# An antibody Fv against a Desulfobotulus response regulatory domain

Target, a response regulatory domain-containing protein from Desulfobotulus: MSPCLYILFADPNPHICQLLQRELRMLPCRALTFCTGYALMERIQQDTRKGTIPDLVVLDPDLADIRREDLLAALHMQLPATPLVLHSLHAGQRHRMDIPLPPLLIFMEKNSSSHIRIRRLIETRIQWQGDH

Starting Fv: VH: QVQLQQSGPELVRPGASVKMSCKASGYTITLYSMHWVKQRPGQALEWIGMIIYFLRLRTLNQKFRGKATLNVDKSSNTAYMQLSSLTSEDSAVYYCARLDYIDSYWGQGTTLTVSS VL: DIQMTQSPASLSASVGETVTITCRASENIGDWLTWYQQKQGKSPQLLVYNVDNLEEGVPSRFSGSGSGTQFSLKINSLQPEDFGGYFCQHYDFDRYTFGGGTKLEVK

Backbone model:
């Protein structure tokens, strides 16, 4: 059978992380959550050494320990084929000239229903993986 | 340079279907979202829906469910929209667009005329 | 779904005047708002993204402002090339909504 989707979440609010994990618990996916950019990137580096690549990263880009631009650049360098969903209260980075925006990037407004939209996205990915 | 080249004008009868194309150049269509937008003469823009190939996601405005079908052909770098059960209300210019948060690339539009 | 109410629907002004176009969202959308310009017979062109960021090549006489549910586009010292259509847009992942548009005509 198809392998379980491996998904990384990063959000400075642990209640958001917990909500997302609960939303996904009945799906055939593995979800790990991180509260800092350092912890997220450390996990990605460890996984890369083992040949493990996440299928999706869902990220609040406004983590306290790293600039949004530096985080996105690092993610693009280490995970160039992994889709990235920016789950944020604020649409804006100040200027597009400040960062190289990678392909495979999607913006999602964080609100009271966005955890449901994230679950739907993952369900859709699971269904397509099973079909082909 | 990113360009979106749409297929030419269509004149069709009510009840028919039509399929329009949007060929992308200067980038790989499967790496970004593709949107479709309707505009009747003198009217506002109306979002039809989008396809995000790398997420296996198609989303339609509720108004266009059952009316529009969106597809992407990776090998030809081309997006397609099919409109079915055409009526005079479907006469409009239809745009394809790549609407990245900070970038906007639009096709030139395809004029559809539904006439008995 | 988010409703975007744009006003005025039509506006007449002379070259050199300053005009303001407004857009109101049915709920708080933060800064998830974009402005487009559309000349007659042409596809829309991005003007301002994320409320107040001018697209490359857009003259500084254009400015955007607002937050939450109320947004404005201001055009200082109108030039002949500024007459045409203007649209606001809320965007979010799989939901996109355009305002009703403003037609800016020469008086």
């Amino acid at each position: 059978m198809s392998p379980c989707l491996y998904i990384l979440f990063a959000d400075p609010n642990p209640h958001i992380c917990q909500l997302l994990q609960r939303e996904l618990r009945m799906l055939p996916c593995r979800a790990l959550t991180f509260c800092t950019g350092y912890a997220l990137m450390e996990r990605i580096q460890q996984d890369t050494r083992k040949g493990t690549i996440p299928d999706l990263v869902v990220l609040d880009p406004d983590l306290a320990d790293i600039r949004r631009e530096d985080l996105l650049a690092a993610l693009h360098m280490q995970l160039p084929a992994t889709p990235l969903v920016l789950h944020s209260l604020h649409a804006g980075q100040r200027h597009r000239m400040d960062i190289p925006l990678p392909p495979l990037l999607i913006f999602m407004e964080k609100n009271s229903s966005s955890h449901i939209r994230i679950r739907r996205l993952i369900e859709t990915r699971i269904q397509w993986q099973g079909d082909h | 340079q990113v360009q979106l080249q749409q297929s030419g004008p269509e004149l069709v009868r009510p009840g028919a279907s039509v399929k329009m194309s949007c060929k992308a150049s200067g980038y790989t269509i499967t790496l970004y979202s593709m949107h479709w937008v309707k505009q009747r003469p003198g009217q506002a823009l109306e979002w039809i829906g989008m396809i995000i190939y790398f997420l296996r996601l198609r989303t339609l405005n509720q108004k266009f469910r059952g009316k529009a079908t969106l597809n992407v052909d990776k090998s030809s770098n081309t997006a397609y929209m099919q409109l079915s059960s055409l009526t005079s209300e479907d006469s409009a210019v239809y745009y394809c667009a790549r609407l990245d948060y900070i970038d906007s690339y639009w096709g030139q539009g395809t004029t559809l005329t539904v006439s008995s | 779904d988010i409703q975007m109410t744009q006003s005025p629907a039509s506006l007449s002004a002379s070259v050199g005047e300053t005009v303001t176009i407004t857009c109101r969202a049915s709920e708080n959308i933060g800064d998830w708002l974009t402005w487009y310009q559309q000349k007659q017979g042409k596809s829309p062109q991005l003007l301002v993204y994320n409320v107040d960021n001018l697209e490359e090549g857009v003259p500084s006489r254009f400015s955007g402002s607002g937050s939450g549910t109320q947004f404005s586009l201001k055009i200082n010292s109108l030039q002949p090339e500024d007459f045409g259509g203007y649209f606001c847009q809320h965007y979010d992942f799989d939901r996109y909504t355009f305002g009703g548009g403003t037609k800016l005509e020469v008086k």

The site centred on the target's hydrophobic L105–M108 strand, flanked by loops carrying P83, A91 and P103 and a helix carrying R117, L121 and W128. The heavy chain (HC) covered P103–I106, while the light chain (LC) met A91, F107–E109 and R117. Antibody residues are prefixed HC or LC, and unprefixed residues belong to the target. Numbering is sequential along each chain.

All structures and effects on binding were computed, not measured. Each variant was built on the best design so far, called the template.

## The central strand and its flanking loops

HC L31I + LC E56L was predicted to bind much more weakly than the starting template. In CDR-H1, HC L31 had rested against P103 and L104, forming a backbone hydrogen bond with L104, whereas LC E56 had no steady contact. A β-branched isoleucine might disturb that backbone pairing, but the variant could not be placed reliably, leaving the cause unknown.

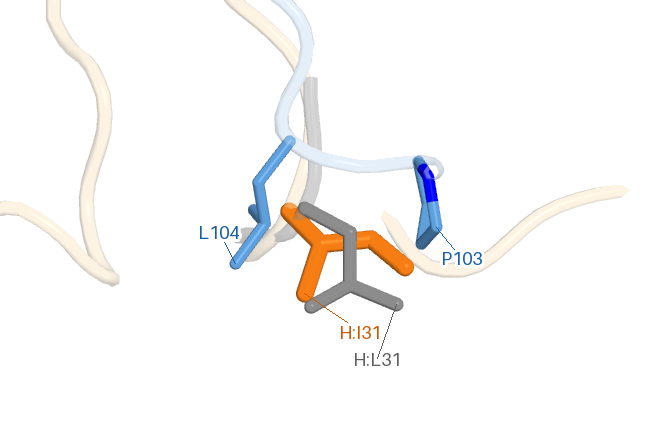
HC L31I beside P103 and L104, with the old side chain gray, the new one orange and target residues blue. Each close-up shows one of several predicted models, with close polar atoms joined by dashes; the description keeps to bonds found in a majority of the models.

With HC L55Y + LC Y49D + LC D92Y, predicted affinity fell sharply. HC L55 had touched P83, and framework residue LC Y49 had grazed H95. LC D92 had formed a salt bridge with R117 and a hydrogen bond to the E109 backbone. Losing its charge was a plausible cost, although no dependable structure emerged to show this.

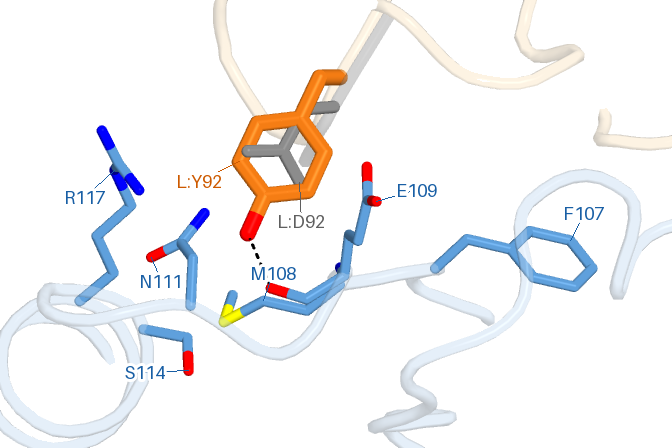
LC D92Y near E109 and R117.

HC F54Y + HC D103Y left predicted affinity about the same. HC F54 in CDR-H2 had lain against P83, L104 and I106, of which the more polar tyrosine kept only L104. Meanwhile HC Y103 reached L101, where aspartate had made no steady contact. Loss and gain may have cancelled, and the template was retained.

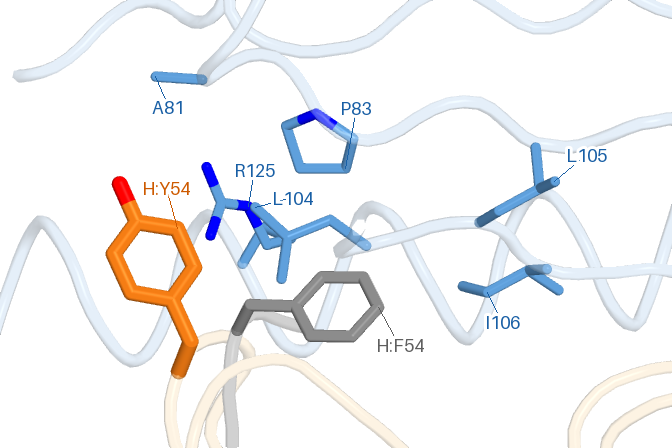
HC F54Y near P83, L104 and I106.

HC Y101S + HC D103K + LC D92R was predicted to bind far more weakly. HC Y101 in CDR-H3 had contacted A91, G92 and F107 and hydrogen-bonded to the A91 and Q93 backbones. Serine was probably too short to substitute, and LC R92 would face the like-charged R117. Without a reliable pose, neither explanation could be confirmed.

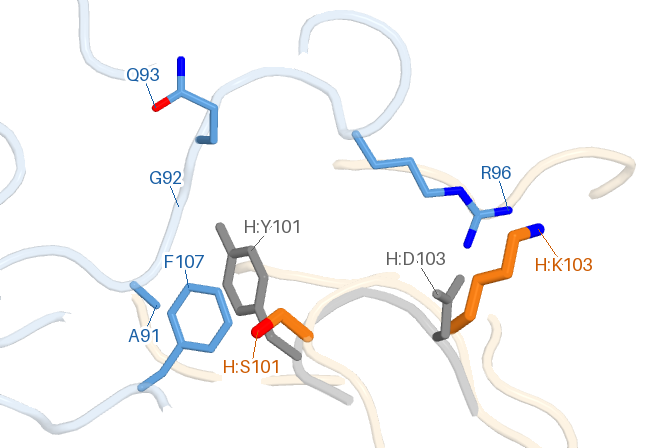
HC Y101S + HC D103K laid onto the template's pose, with A91, Q93, R96 and F107.

Predicted affinity dropped steeply for LC D31R + LC Y49F + LC N53T. LC D31 in CDR-L1 had hydrogen-bonded to the A91 backbone, while the other two residues only brushed the R94–H95 segment. A long, positive arginine may have fitted poorly so close to the loop, but the binding geometry was unresolved.

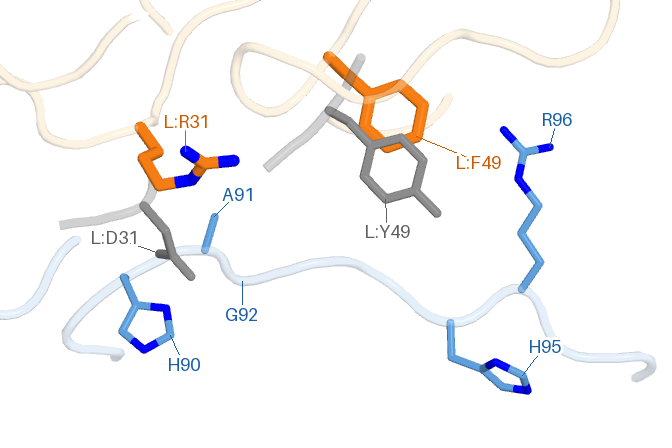
LC D31R + LC Y49F beside A91, G92 and H95.

HC L55S + LC F93Y was also predicted to bind much more weakly. LC Y93 kept the phenylalanine's contacts with I106, M108 and L121 and its backbone pairing with F107. HC S55 still touched P83 and added a backbone hydrogen bond to R125, but neighbouring HC F54 lost P83 and I106. Placing hydroxyls against these nonpolar surfaces may have been costly even where contacts survived.

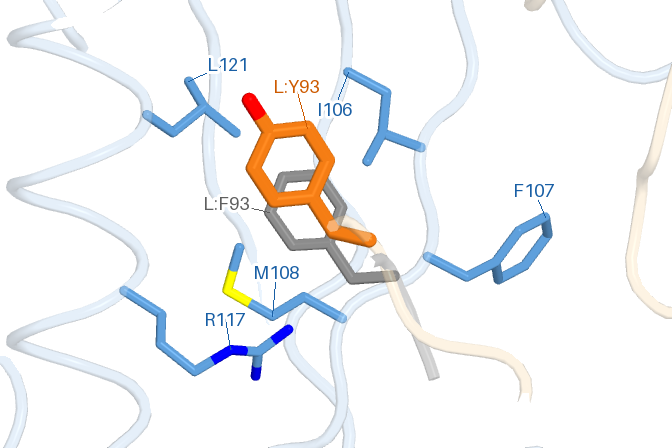
LC F93Y against I106, M108 and L121.

For HC I52Y + HC F54M + LC Y91F, predicted affinity was essentially unchanged. HC Y52 exchanged contact with I106 for contact with L104 and hydrogen bonds to the L104 and L105 backbones. HC M54 retained only L104, and LC F91 remained at the fringe of A91. New polar contacts perhaps offset lost packing, and the starting design remained the template.

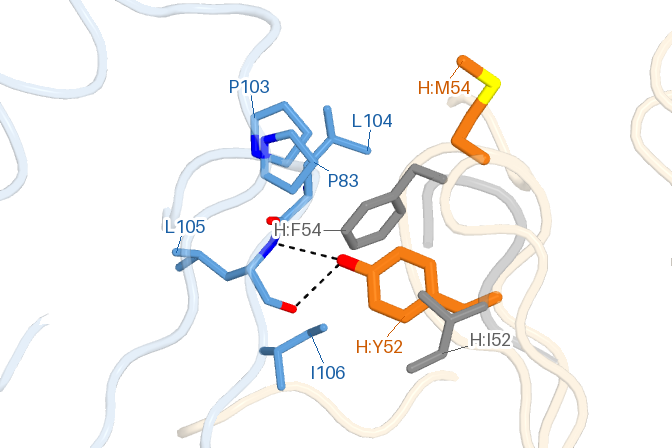
HC I52Y + HC F54M near P83 and L104–I106.

## The proline loop and the edges of the site

HC L31N + HC R58K was predicted to bind more tightly and became the template. HC N31 preserved leucine's contacts with P103 and L104, including the backbone hydrogen bond, while HC K58 gave up a marginal contact with W128. Elsewhere, HC F54 traded I106 for L105, and the LC D92 backbone bonded to R117. These small shifts did not clearly explain the gain.

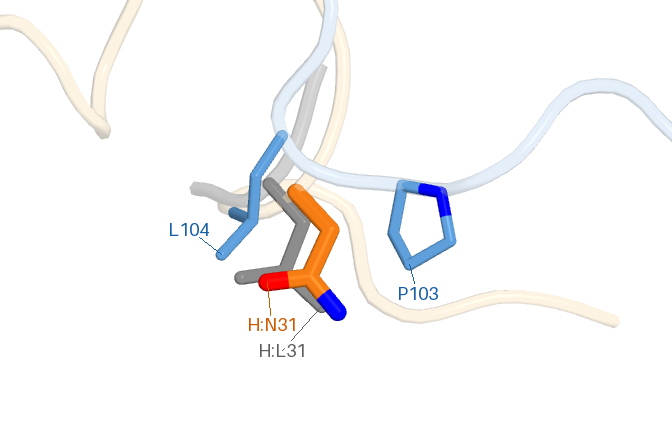
HC L31N beside P103 and L104.

HC Y32W + LC G30N made predicted affinity fall sharply. In this template, HC Y32 lay against P102 and P103 and hydrogen-bonded to the L101 backbone; tryptophan kept only P103. In CDR-L1, LC N30 gained a hydrogen bond to the L89 backbone, but replacing glycine may have restricted a useful loop conformation.

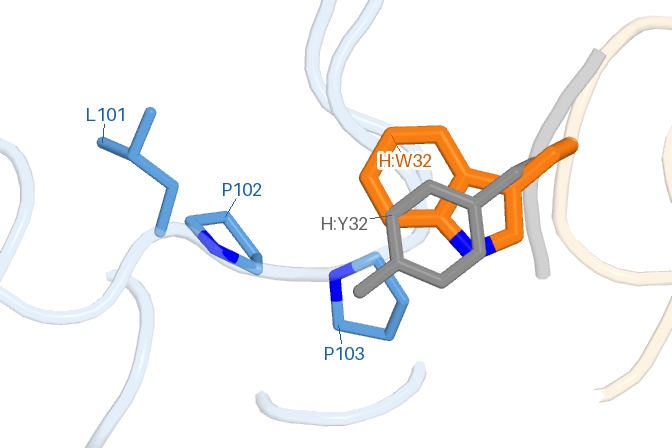
HC Y32W beside L101, P102 and P103.

Much weaker binding was predicted for HC R56I + LC W32Y. HC I56 still touched W128. LC W32 had spanned the S88–A91 and F107–E109 segments, and the smaller tyrosine lost M108 and bonded to the S88 backbone instead of L89. The backbone bond between HC N31 and L104 also disappeared, suggesting a disturbance across the interface.

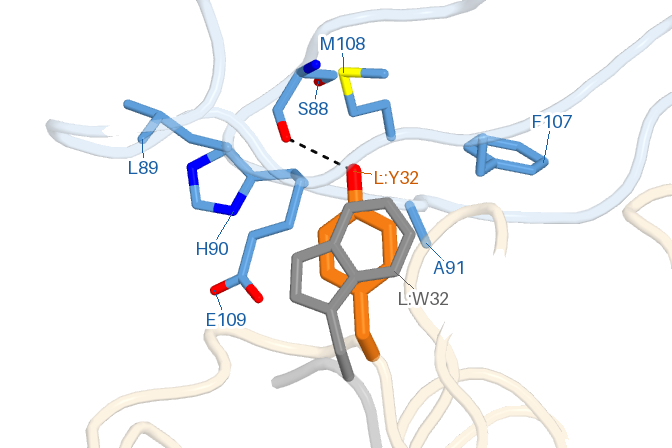
LC W32Y between S88–A91 and F107–E109.

HC Y32W + LC G30N + LC R95L was likewise predicted to bind far more weakly. HC W32 again touched only P103, LC N30 bonded to L89 and E109, and LC L95 lost arginine's contact with R117. Removing a positive charge near R117 thus failed to rescue the earlier pair of changes.

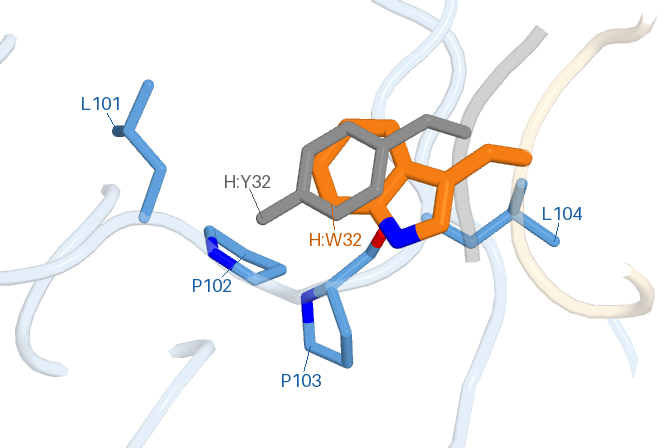
HC Y32W alongside L101–L104.

With HC Y32W + HC I102G + LC Y91N, predicted affinity rose, and all three changes entered the template. Here HC W32 covered both P102 and P103, a suitable surface for a broad aromatic ring. HC G102 gave up contact with R94, and LC N91 withdrew from A91. The smaller residues may have let the Fv settle differently. Tryptophan was evidently acceptable in this setting, casting suspicion on LC G30N in the earlier variants.

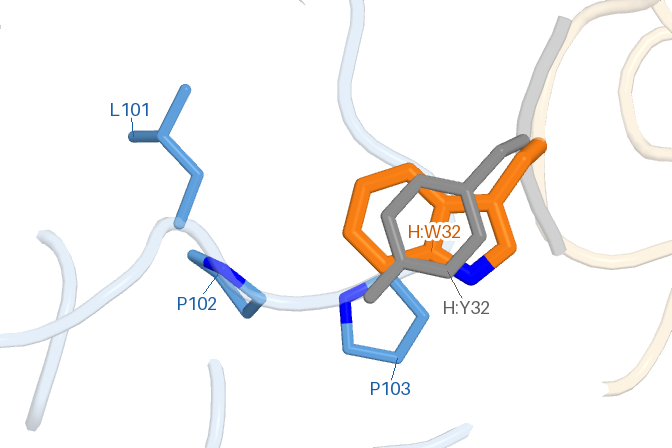
HC Y32W with L101, P102 and P103.

## The hydrophobic patch, CDR-H3 and the helix

HC F54V + HC G102N was predicted to bind much more weakly. HC F54 had been nestled among P83, L104, L105 and I106. Because tyrosine and methionine had been tolerated in other combinations, valine may have lacked the necessary reach. Asparagine might also have constrained CDR-H3, and no trustworthy pose was available to distinguish these possibilities.

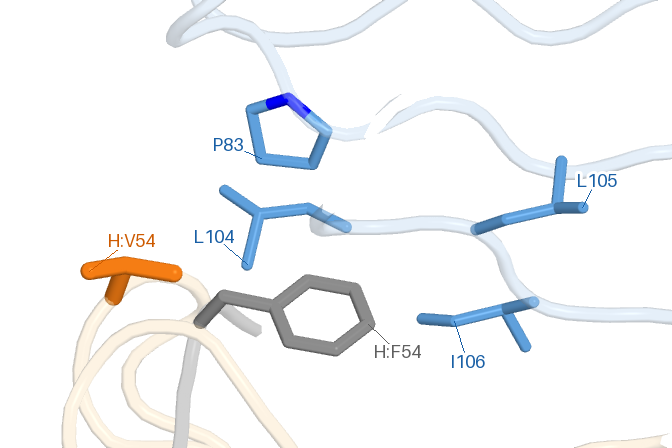
HC F54V near P83 and L104–I106.

Predicted affinity fell with HC L57F + HC L99N + LC N53S. HC F57 pressed against R120, L121 and T124 on a helix that leucine had only skimmed, while LC S53 lost a slight contact with H95. Neither HC L99 nor HC N99 steadily touched the target, so any cost there was probably indirect. The added helix contacts did not yield a net gain.

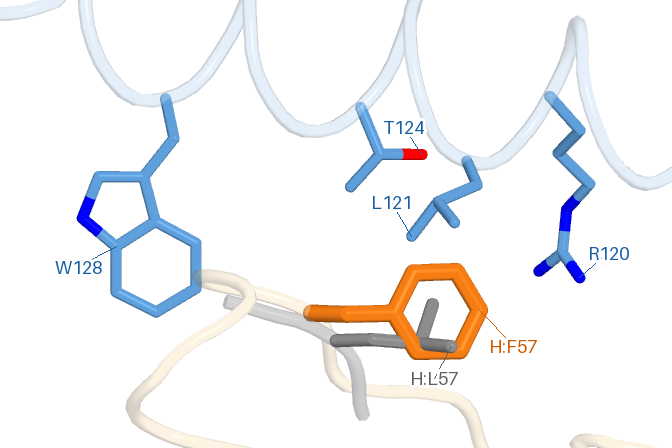
HC L57F facing R120, L121 and T124.

HC D100W + HC Y101F was predicted to bind more weakly. HC W100 reached L101 and L105–F107, where aspartate had made no steady contact. However, HC F101 lacked tyrosine's hydrogen bond to the F107 backbone, LC F93 lost its own backbone bond to F107, and HC W32 left P102. The extra hydrophobic surface apparently did not repay these losses.

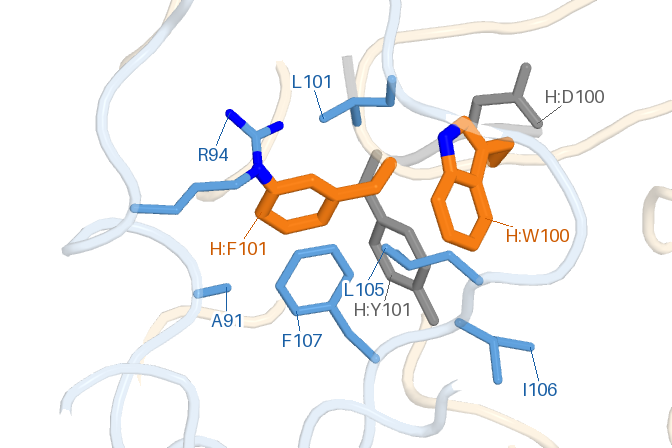
HC D100W + HC Y101F near A91, L101 and L105–F107.

HC D103V + LC R95L raised predicted affinity, and both changes were carried forward. LC L95 still lay against R117 but no longer opposed its positive charge, a plausible benefit in this template. HC V103 only grazed I99. Nearby, HC Y101 switched its hydrogen bonding from the F107 backbone to those of A91 and M97, so either change could have contributed.

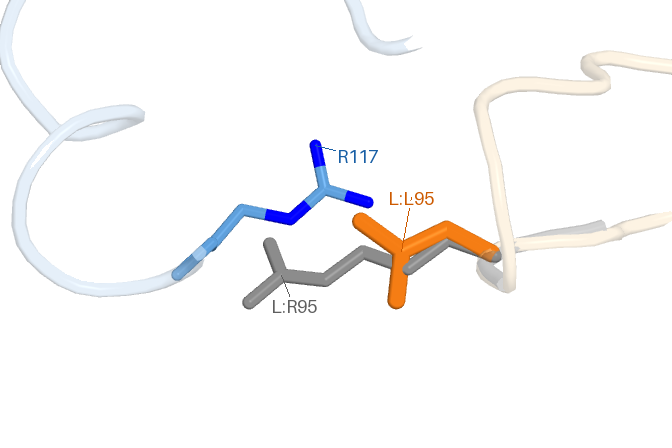
LC R95L beside R117.

For HC N31L + LC W32F, predicted affinity fell steeply. HC N31 had paired with the L104 backbone, and LC W32 had bridged H90 and A91 to F107–E109. The variant had no reliable placement. Since HC L31 had supported the same pairing in the starting design, loss of the large indole ring was a reasonable suspect, though it was not tested alone.

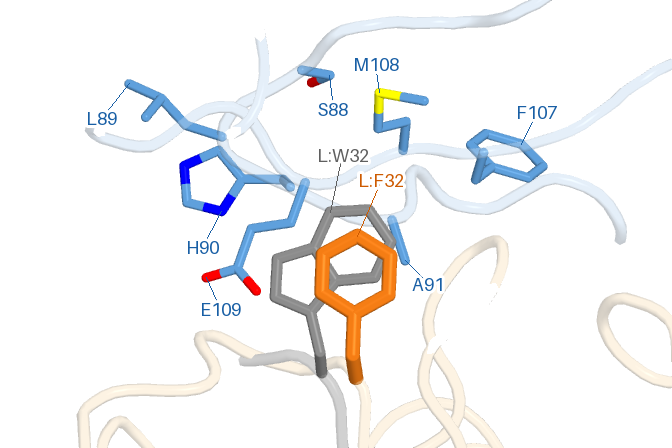
LC W32F near H90, A91 and F107–E109.

## The interface as a whole

The best design combined HC L31N + HC Y32W + HC R58K + HC I102G + HC D103V + LC Y91N + LC R95L and was predicted to bind far more tightly than the starting Fv.

Its sequence: VH: QVQLQQSGPELVRPGASVKMSCKASGYTITNWSMHWVKQRPGQALEWIGMIIYFLRLKTLNQKFRGKATLNVDKSSNTAYMQLSSLTSEDSAVYYCARLDYGVSYWGQGTTLTVSS VL: DIQMTQSPASLSASVGETVTITCRASENIGDWLTWYQQKQGKSPQLLVYNVDNLEEGVPSRFSGSGSGTQFSLKINSLQPEDFGGYFCQHNDFDLYTFGGGTKLEVK

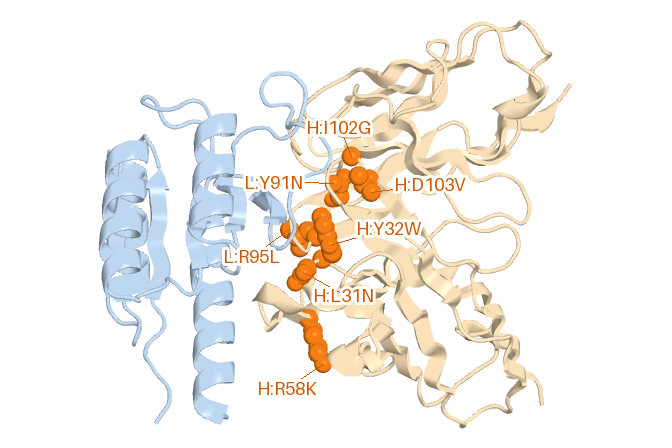
The final complex, with the target pale blue, the binder pale orange and side chains differing from the start as orange spheres.

Because changes came in groups, preferences at single positions remained inferences. The predictions favored large nonpolar side chains around the central strand: HC F54 and HC L55 near P83, LC F93 over I106, M108 and L121, and LC W32 between the strand and the A91 loop. HC W32 suited the prolines when accompanied by HC G102 and LC N91.

They also favored hydrogen bonds to exposed target backbone, supplied by the HC N31 main chain, HC Y101 and LC D31. Around R117, the preferred arrangement was acidic LC D92 and LC D94 beside neutral LC L95.

The predictions argued against combinations that shrank LC W32, shortened HC F54 to valine, removed the HC Y101 hydroxyl, made HC L55 and LC F93 more polar, or replaced LC G30, LC D31 or LC D92. Extra contacts at the rim were no assurance of tighter predicted binding.